Nanobody variants against thioredoxin

Our target is thioredoxin from Pseudomonadota: MAVVTLTKENFKETIENNAFVIVDFWAPWCDPCVAFTPTFEAAAAKNPDIVFGMVNTETDPEISDYFEVKQIPGLLVIRERAGIHAQVGEIGAPALDEIIKWAREFDMTAVREYYKAEDGKQ

Our starting nanobody, numbered sequentially like the target, is: QVQLVESGGGLVQPGGSLRLSCAASGFIVSMNVMTWVRQAPGKGPEWIAVITMYRPPSRTDSTKGRFTISRDNAKNTLYLQMTSLKPEDTALYYCAKMGPRLNEYDYRGPGTQVTVSS

A model of the two together, with the target as the first chain:
Amino acid sequence: MAVVTLTKENFKETIENNAFVIVDFWAPWCDPCVAFTPTFEAAAAKNPDIVFGMVNTETDPEISDYFEVKQIPGLLVIRERAGIHAQVGEIGAPALDEIIKWAREFDMTAVREYYKAEDGKQ
Amino acid sequence: QVQLVESGGGLVQPGGSLRLSCAASGFIVSMNVMTWVRQAPGKGPEWIAVITMYRPPSRTDSTKGRFTISRDNAKNTLYLQMTSLKPEDTALYYCAKMGPRLNEYDYRGPGTQVTVSS
Repeated sequence: MAVVTLTKENFKETIENNAFVIVDFWAPWCDPCVAFTPTFEAAAAKNPDIVFGMVNTETDPEISDYFEVKQIPGLLVIRERAGIHAQVGEIGAPALDEIIKWAREFDMTAVREYYKAEDGKQ
Repeated sequence: QVQLVESGGGLVQPGGSLRLSCAASGFIVSMNVMTWVRQAPGKGPEWIAVITMYRPPSRTDSTKGRFTISRDNAKNTLYLQMTSLKPEDTALYYCAKMGPRLNEYDYRGPGTQVTVSS
């Protein structure tokens, strides 16, 4: 099983326990969202080190509200508990592959140092 | 068209405070990793504060330093609160959207000058 259903009950735990998470915001009435699911699942199969999660905005609007996701399809990229990228609108497999490549290359040094520097002051 | 416009710089005495603003258009600040960067004369750029779109609550999220980054999502605006300013803080300050590599910025503004003197 490569794709995880994310709900208000498991979202925070999923983010806290996994260093790399990509979230798909969708709804059953959203034809482009539904059409995207096979692409998202294929990416999950190719990237087993990344948690690919799906949030149904009809059943769990609290999550989409928190991230101010006002349009679907929506995509959110989280590394080390920090949101590093989001976008809205239709995306295809080449675009998703580029987002994943960008996210893997993203140097987390500044994010880590800024947030951790206050904890570890010498 | 993407635009970042900084304001709030100026001349301030040592020990003073300033609040810089960065108004963004053409992209959504809250969906990106944003940073404040400064460039003093004869020196390379130096990132000084970073904000991400999501950070889980942490006991360690204390900002005891002299500079605090924040944002107002409704106004699509980034802020830098600077306190206890020193002459070595004199620099051009600009906001930027971080790219994938350290010190690589996808978008940046023209900056606002902060001068700490006399």

Nothing here is measured; every structure and every outcome is a prediction.

Step 1. We begin with two swaps in the binder: tryptophan in place of Thr52 in CDR2, and phenylalanine in place of Asp106 in CDR3. Thr52 rests against the target's Ala82 and Val111, and its backbone hydrogen-bonds to Tyr115; Asp106 only grazes target Trp102. The pair is predicted to make the nanobody bind worse, so the start remains our incumbent, the best design so far. No reliable pose emerges, but tryptophan may be too bulky for threonine's place.

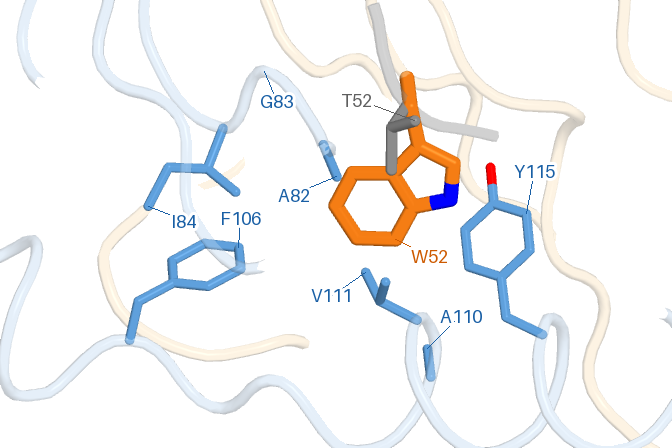
Tryptophan (orange) in place of binder Thr52 (gray), with target residues including Ala82, Val111 and Tyr115 in blue. These views use one predicted model apiece and draw its polar contacts as dashes; the text counts only contacts that most of the models share.

Step 2. Next, in CDR2, come alanine in place of Val50 and methionine in place of Thr52. Val50 lies against target Ala110, Val111 and Tyr114, while Thr52 meets Ala82, Val111 and Tyr115. In the prediction this change seems to hurt, and the incumbent stays. The variant cannot be placed with confidence; lost packing at 50 or crowding at 52 could be responsible.

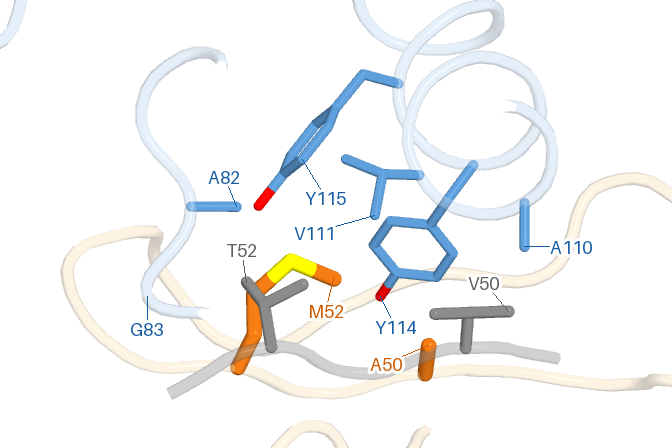
Alanine and methionine in place of binder Val50 and Thr52, with target Ala82, Val111 and Tyr114.

Step 3. Now take histidine in place of Ser58, a CDR2 residue with no lasting target contact. This variant's predicted engagement likely remains steady, and we keep serine. The histidine does reach target Ala117, but that extra touch apparently adds little.

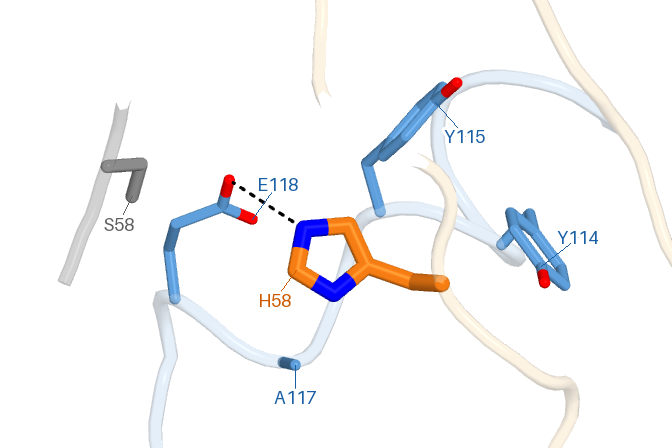
Histidine in place of binder Ser58, the old binder overlaid on the new pose, with target Ala117 and Glu118.

Step 4. Here we have lysine in place of Pro56 in CDR2 and isoleucine in place of Pro100 in CDR3. Pro56 leans on target Arg81. Pro100 meets target Trp102, Glu105 and Phe106, and shares a backbone hydrogen bond with Asp107. For this pair, computed binding is about level, and neither swap is kept. The nanobody sits differently, though: Lys56 forms a salt bridge with target Glu98, and Ile100 lies against target Phe67, Leu76, Ala82 and Gly83. We therefore learn little about either swap in the original pose.

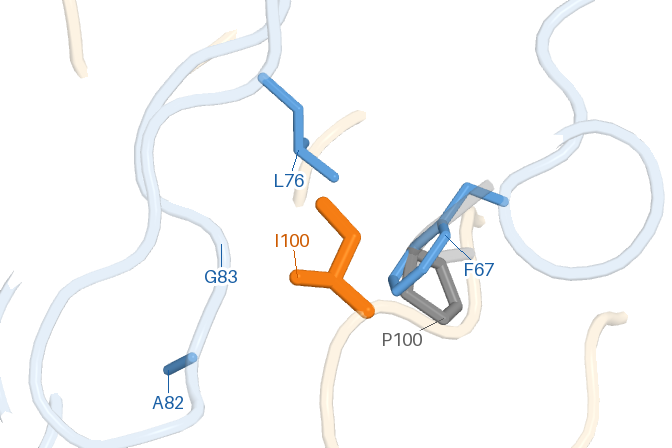
Isoleucine in place of binder Pro100, the old binder overlaid on the new pose, with target Phe67, Leu76, Ala82 and Gly83.

Step 5. Consider aspartate in place of Thr52, with tyrosine in place of the binder's Asp106. The threonine contacts target Ala82, Val111 and Tyr115, and Asp106 brushes target Trp102. Relative to the incumbent, this variant is expected to bind worse, and it is dropped. There is no dependable pose, but burying a charge beside alanine and valine would plausibly be costly.

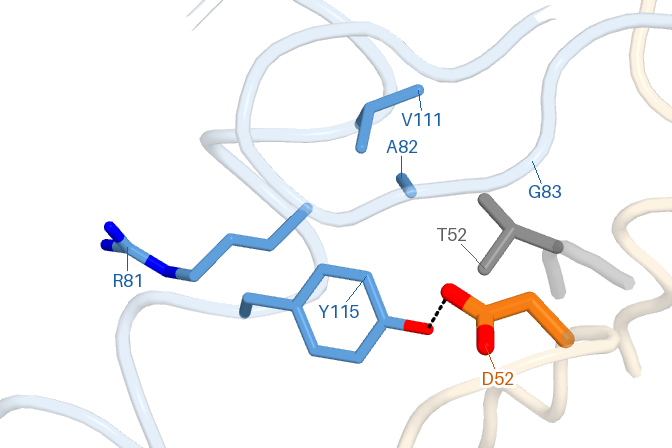
Aspartate in place of binder Thr52, with target Ala82, Val111 and Tyr115.

Step 6. This step puts valine in place of Pro100, which sits against target Trp102, Glu105 and Phe106 and bonds to the backbone of Asp107. The swap is predicted to make the nanobody bind better, and the variant becomes our incumbent. Valine keeps the same partners, so the contacts don't explain the gain. Perhaps it frees the backbone from proline's ring while staying compact.

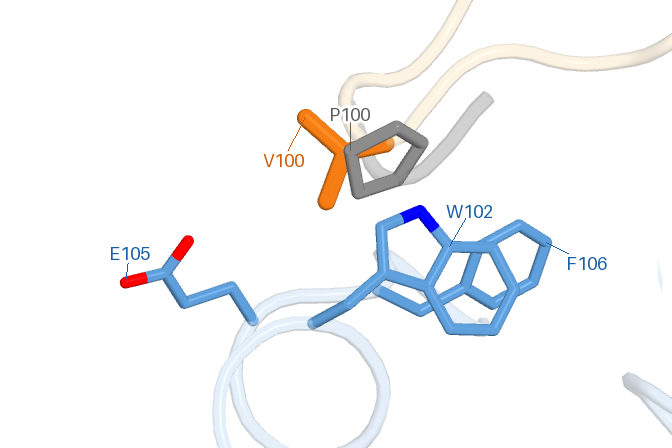
Valine in place of binder Pro100, with target Trp102, Glu105 and Phe106.

Step 7. Further along CDR3 comes tryptophan in place of the binder's Leu102, which nestles against target Asp107, Thr109 and Ala110. As modelled, the change seems to hurt badly, so leucine stays. No trustworthy pose results; a rigid double ring may not fit where leucine does.

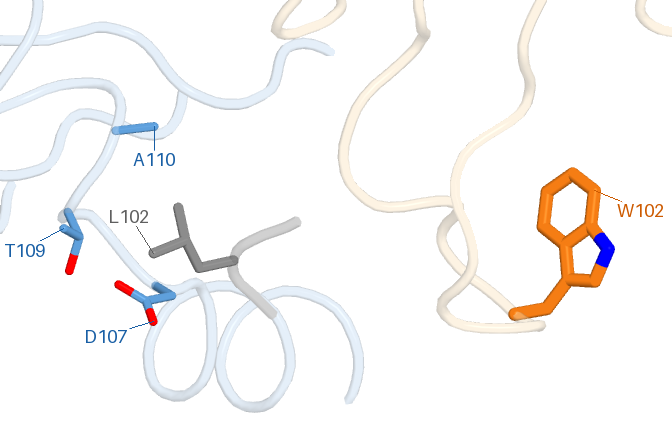
Tryptophan in place of binder Leu102, overlaid on the earlier pose, with target Asp107, Thr109 and Ala110.

Step 8. Back in CDR2, we have glutamine in place of Arg55 and isoleucine in place of Pro57. In the incumbent, Arg55 lies on target Tyr115 and forms a salt bridge with Asp119, while Pro57 touches target Glu16. The variant's predicted engagement likely fades, and we set it aside. Its placement is uncertain, and we cannot separate losing arginine's charge from losing proline's stiffness.

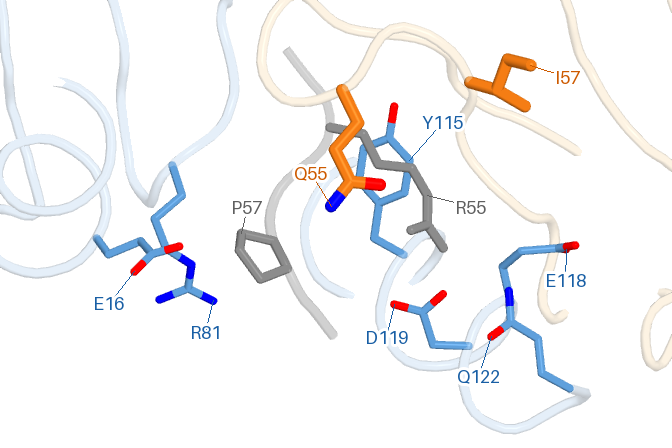
Glutamine and isoleucine in place of binder Arg55 and Pro57, overlaid on the earlier pose, with target Glu16, Tyr115 and Asp119.

Step 9. Now for isoleucine in place of Val33 in CDR1, and valine in place of Met98 in CDR3. Both old residues press on target Phe106, with Val33 also meeting target Ile84 and Met98 meeting target Ala110. For this pair, computed binding is far lower, and the incumbent stands. We get no convincing pose. Both swaps preserve hydrophobic character, which suggests that shape matters around that phenylalanine.

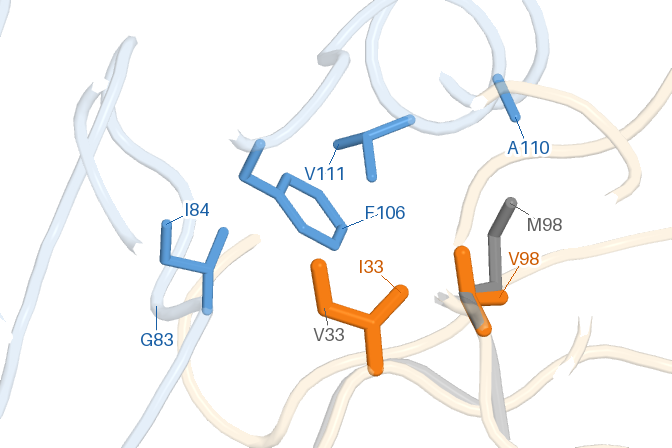
Isoleucine and valine in place of binder Val33 and Met98, overlaid on the earlier pose, with target Ile84, Phe106 and Ala110.

Step 10. Two CDR2 neighbours change together: isoleucine in place of Met53 and tryptophan in place of Tyr54. Met53 runs along the target strand from Gly83 to Ala86, and Tyr54 meets target Ile15, Tyr66, Phe67 and Arg81. Both share backbone hydrogen bonds with Gly83. Relative to the incumbent, the variant is predicted to bind far better, and both swaps carry forward. The new residues keep those contacts, and Trp54 also reaches target Ile78 and hydrogen-bonds to Tyr66. Elsewhere, the bond to target Tyr115 passes from binder Thr52 to the backbone of Val50, and binder Met31 loses its backbone bond to target Ala86. The larger ring may fill this mostly hydrophobic patch better, though isoleucine could share the credit.

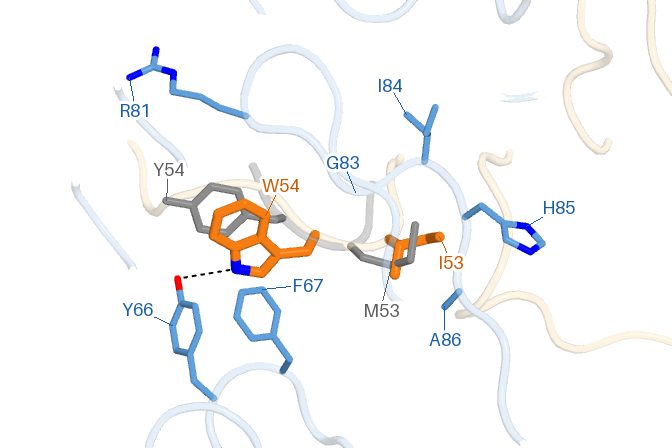
Isoleucine and tryptophan in place of binder Met53 and Tyr54, with target Tyr66, Phe67 and Gly83 through Ala86.

Step 11. Next is tryptophan in place of Val100, whose partners are target Trp102, Glu105, Phe106 and the backbone of Asp107. The swap is predicted to make the nanobody bind far worse, and valine stays. The complex has no well-defined arrangement; a site that suits valine probably lacks room for so large a ring.

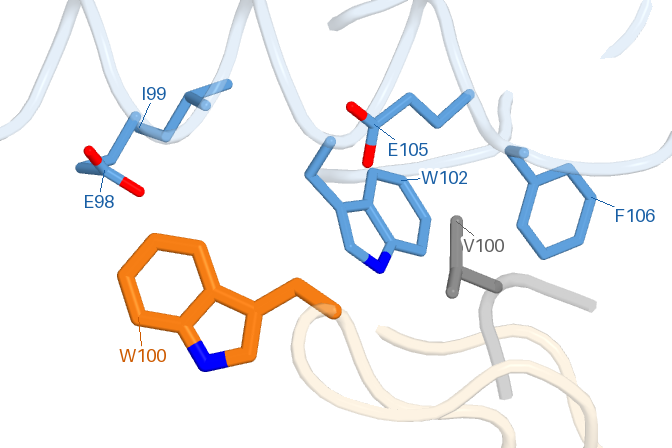
Tryptophan in place of binder Val100, overlaid on the earlier pose, with target Trp102, Glu105 and Phe106.

Step 12. What about tryptophan in place of Pro57, which now only skims target Tyr66? In the prediction this change seems to hurt greatly, and it is not kept. Trp57 reaches target Glu16 and binder Arg55 picks up target Ala82, but binder Val100 loses touch with target Phe106. Since proline makes so little contact, its value may lie in shaping CDR2.

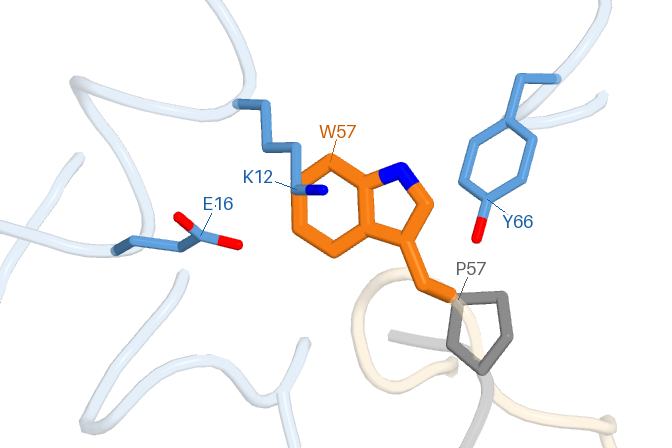
Tryptophan in place of binder Pro57, with target Lys12, Glu16 and Tyr66.

Step 13. We turn to tryptophan in place of Arg55, with isoleucine in place of Val100. Arg55 rests on target Tyr115, and Val100 contacts target Trp102, Glu105, Phe106 and Asp107. This variant's modelled engagement likely weakens, so the incumbent remains. Trp55 leaves Tyr115 and merely brushes target Tyr66, Arg81 and Ala82. Ile100 keeps valine's partners except Phe106, and binder Trp54 loses target Ile78. The larger side chains may unsettle the fit, but either could be to blame.

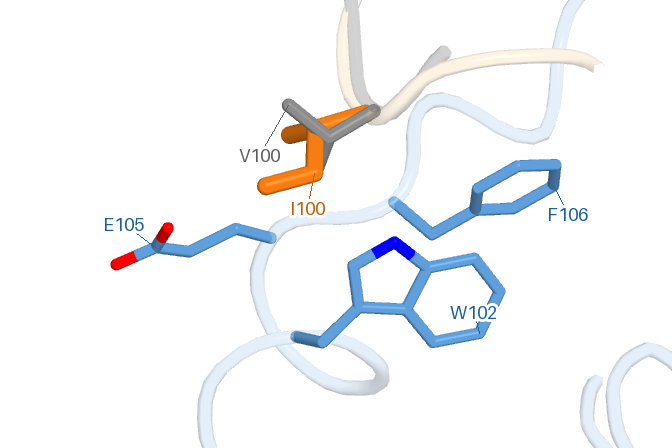
Isoleucine in place of binder Val100, with target Trp102, Glu105 and Phe106.

Step 14. Now take valine in place of Thr52 and threonine in place of Ile53. Thr52 touches target Ala82 and Val111, while Ile53 follows target Gly83 through Ala86, bonded backbone to backbone with Gly83. For this pair, predicted binding is far higher, and we have a new incumbent. Val52 adds packing against target Tyr115. Thr53 gives up Ala86 but keeps the Gly83 bond and adds a further hydrogen bond to that residue's backbone. Binder Met31 also regains its bond to Ala86. Plausibly valine, shaped like threonine but nonpolar, suits the greasy site at 52, while a hydroxyl at 53 suits the strand's polar backbone. Neither swap is tested alone.

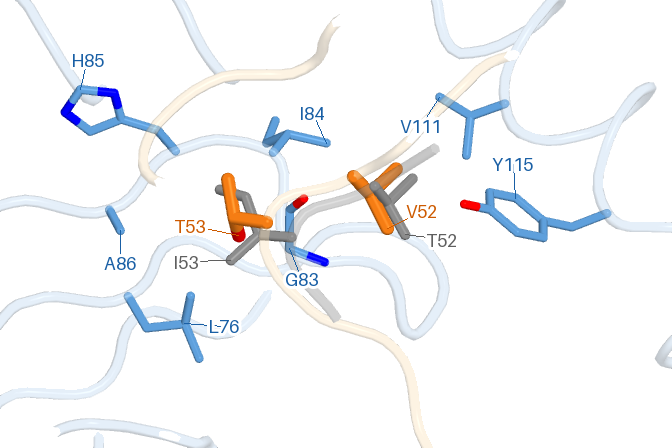
Valine and threonine in place of binder Thr52 and Ile53, with target Gly83, His85, Val111 and Tyr115.

Step 15. Here come threonine in place of Trp54 and isoleucine in place of Pro57. Trp54 lies among target Ile15, Tyr66, Phe67 and Ile78, and hydrogen-bonds to the backbones of Tyr66 and Gly83; Pro57 also rests on Tyr66. Relative to the incumbent, the variant is expected to bind far worse, and it is discarded. With no secure pose, we can only infer that threonine leaves the ring's site underfilled, that the loop misses its proline, or both.

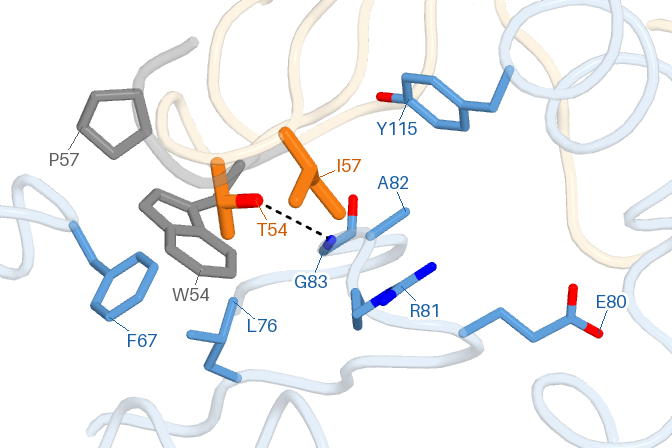
Threonine and isoleucine in place of binder Trp54 and Pro57, with target Phe67, Arg81 and Gly83.

Step 16. Consider asparagine in place of Arg55, which now lies on target Tyr115 and forms salt bridges with Glu118 and Asp119. The swap is predicted to leave binding much the same, and arginine stays. Asn55 keeps the Tyr115 contact without the bridges. Meanwhile binder Arg59 gains hydrogen bonds to the backbones of target Glu80 and Arg81, while nearing the latter's like charge. The bridges may be worth little, or the new bonds may offset their loss.

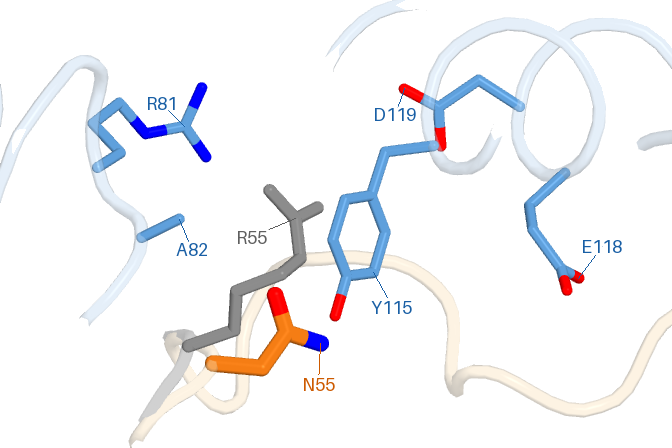
Asparagine in place of binder Arg55, with target Tyr115, Glu118 and Asp119.

Step 17. This step pairs threonine in place of Ser58 with tyrosine in place of Val100. Ser58 hardly reaches target Glu118, while Val100 meets target Trp102 and Glu105 and bonds to the backbone of Asp107. As computed, the change seems to hurt, and the incumbent holds. Thr58 is as marginal as serine, and Tyr100 keeps Trp102 and the backbone bond but loses Glu105. A poor fit for the ring would agree with step 11, though this pair doesn't isolate it.

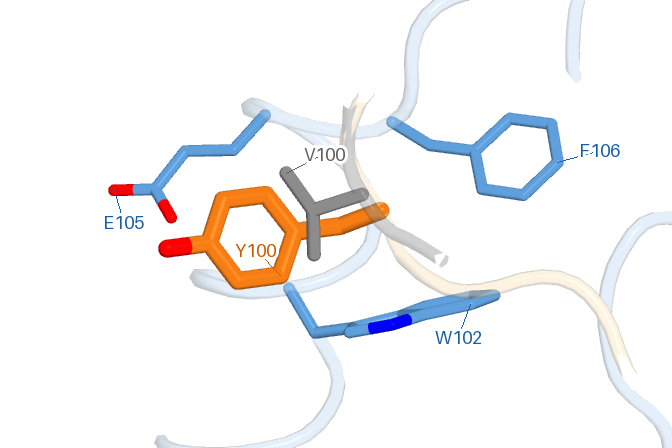
Tyrosine in place of binder Val100, with target Trp102, Glu105 and Phe106.

Our best design overall is the incumbent from step 14: QVQLVESGGGLVQPGGSLRLSCAASGFIVSMNVMTWVRQAPGKGPEWIAVIVTWRPPSRTDSTKGRFTISRDNAKNTLYLQMTSLKPEDTALYYCAKMGVRLNEYDYRGPGTQVTVSS

It carries valine in place of Thr52, threonine in place of Met53, tryptophan in place of Tyr54 and valine in place of Pro100. It is predicted to bind far better than the start, and its interface is modelled with confidence.

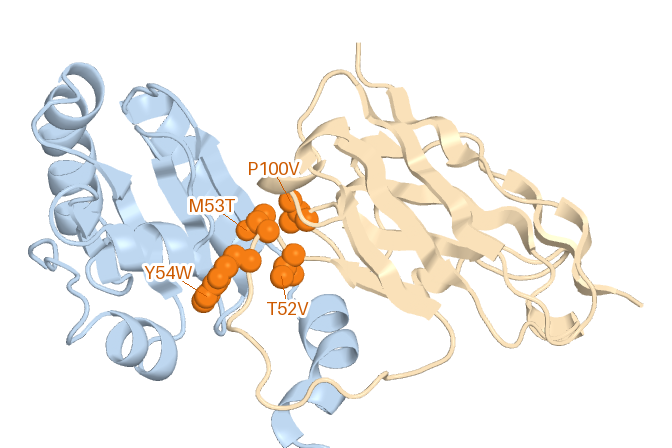
The whole final complex, with the target pale blue, the binder pale orange and the side chains that differ from the start as orange spheres.

So what does this target want from a binder? The predictions favor a CDR2 that pairs its backbone with target Gly83 and matches each side chain to its surroundings. That means a small nonpolar residue at binder position 52, against target Ala82, Val111 and Tyr115; a small hydrogen-bonding residue at 53, beside the strand; and a large aromatic at 54, among target Ile15, Tyr66, Phe67 and Ile78. These preferences all come from paired swaps. In CDR3, a lone swap favors compact valine at 100, against the target helix bearing Trp102 and Glu105.

The predictions also favor keeping binder Pro57 and Leu102 and, on paired evidence, Val33, Val50 and Met98. Binder Met31 holds target Ala86, and framework residues Trp47, Ala49 and Ile69 lie against target Tyr114, though none of these is varied. Binder positions 55 and 58 tolerate asparagine and histidine respectively, without predicted gain. The things to avoid appear to be bulk or negative charge at 52, a small residue at 54, aromatic rings at 100, and tryptophan at 57 or 102. Among the swaps tried, added bulk accompanies better predicted binding only at position 54.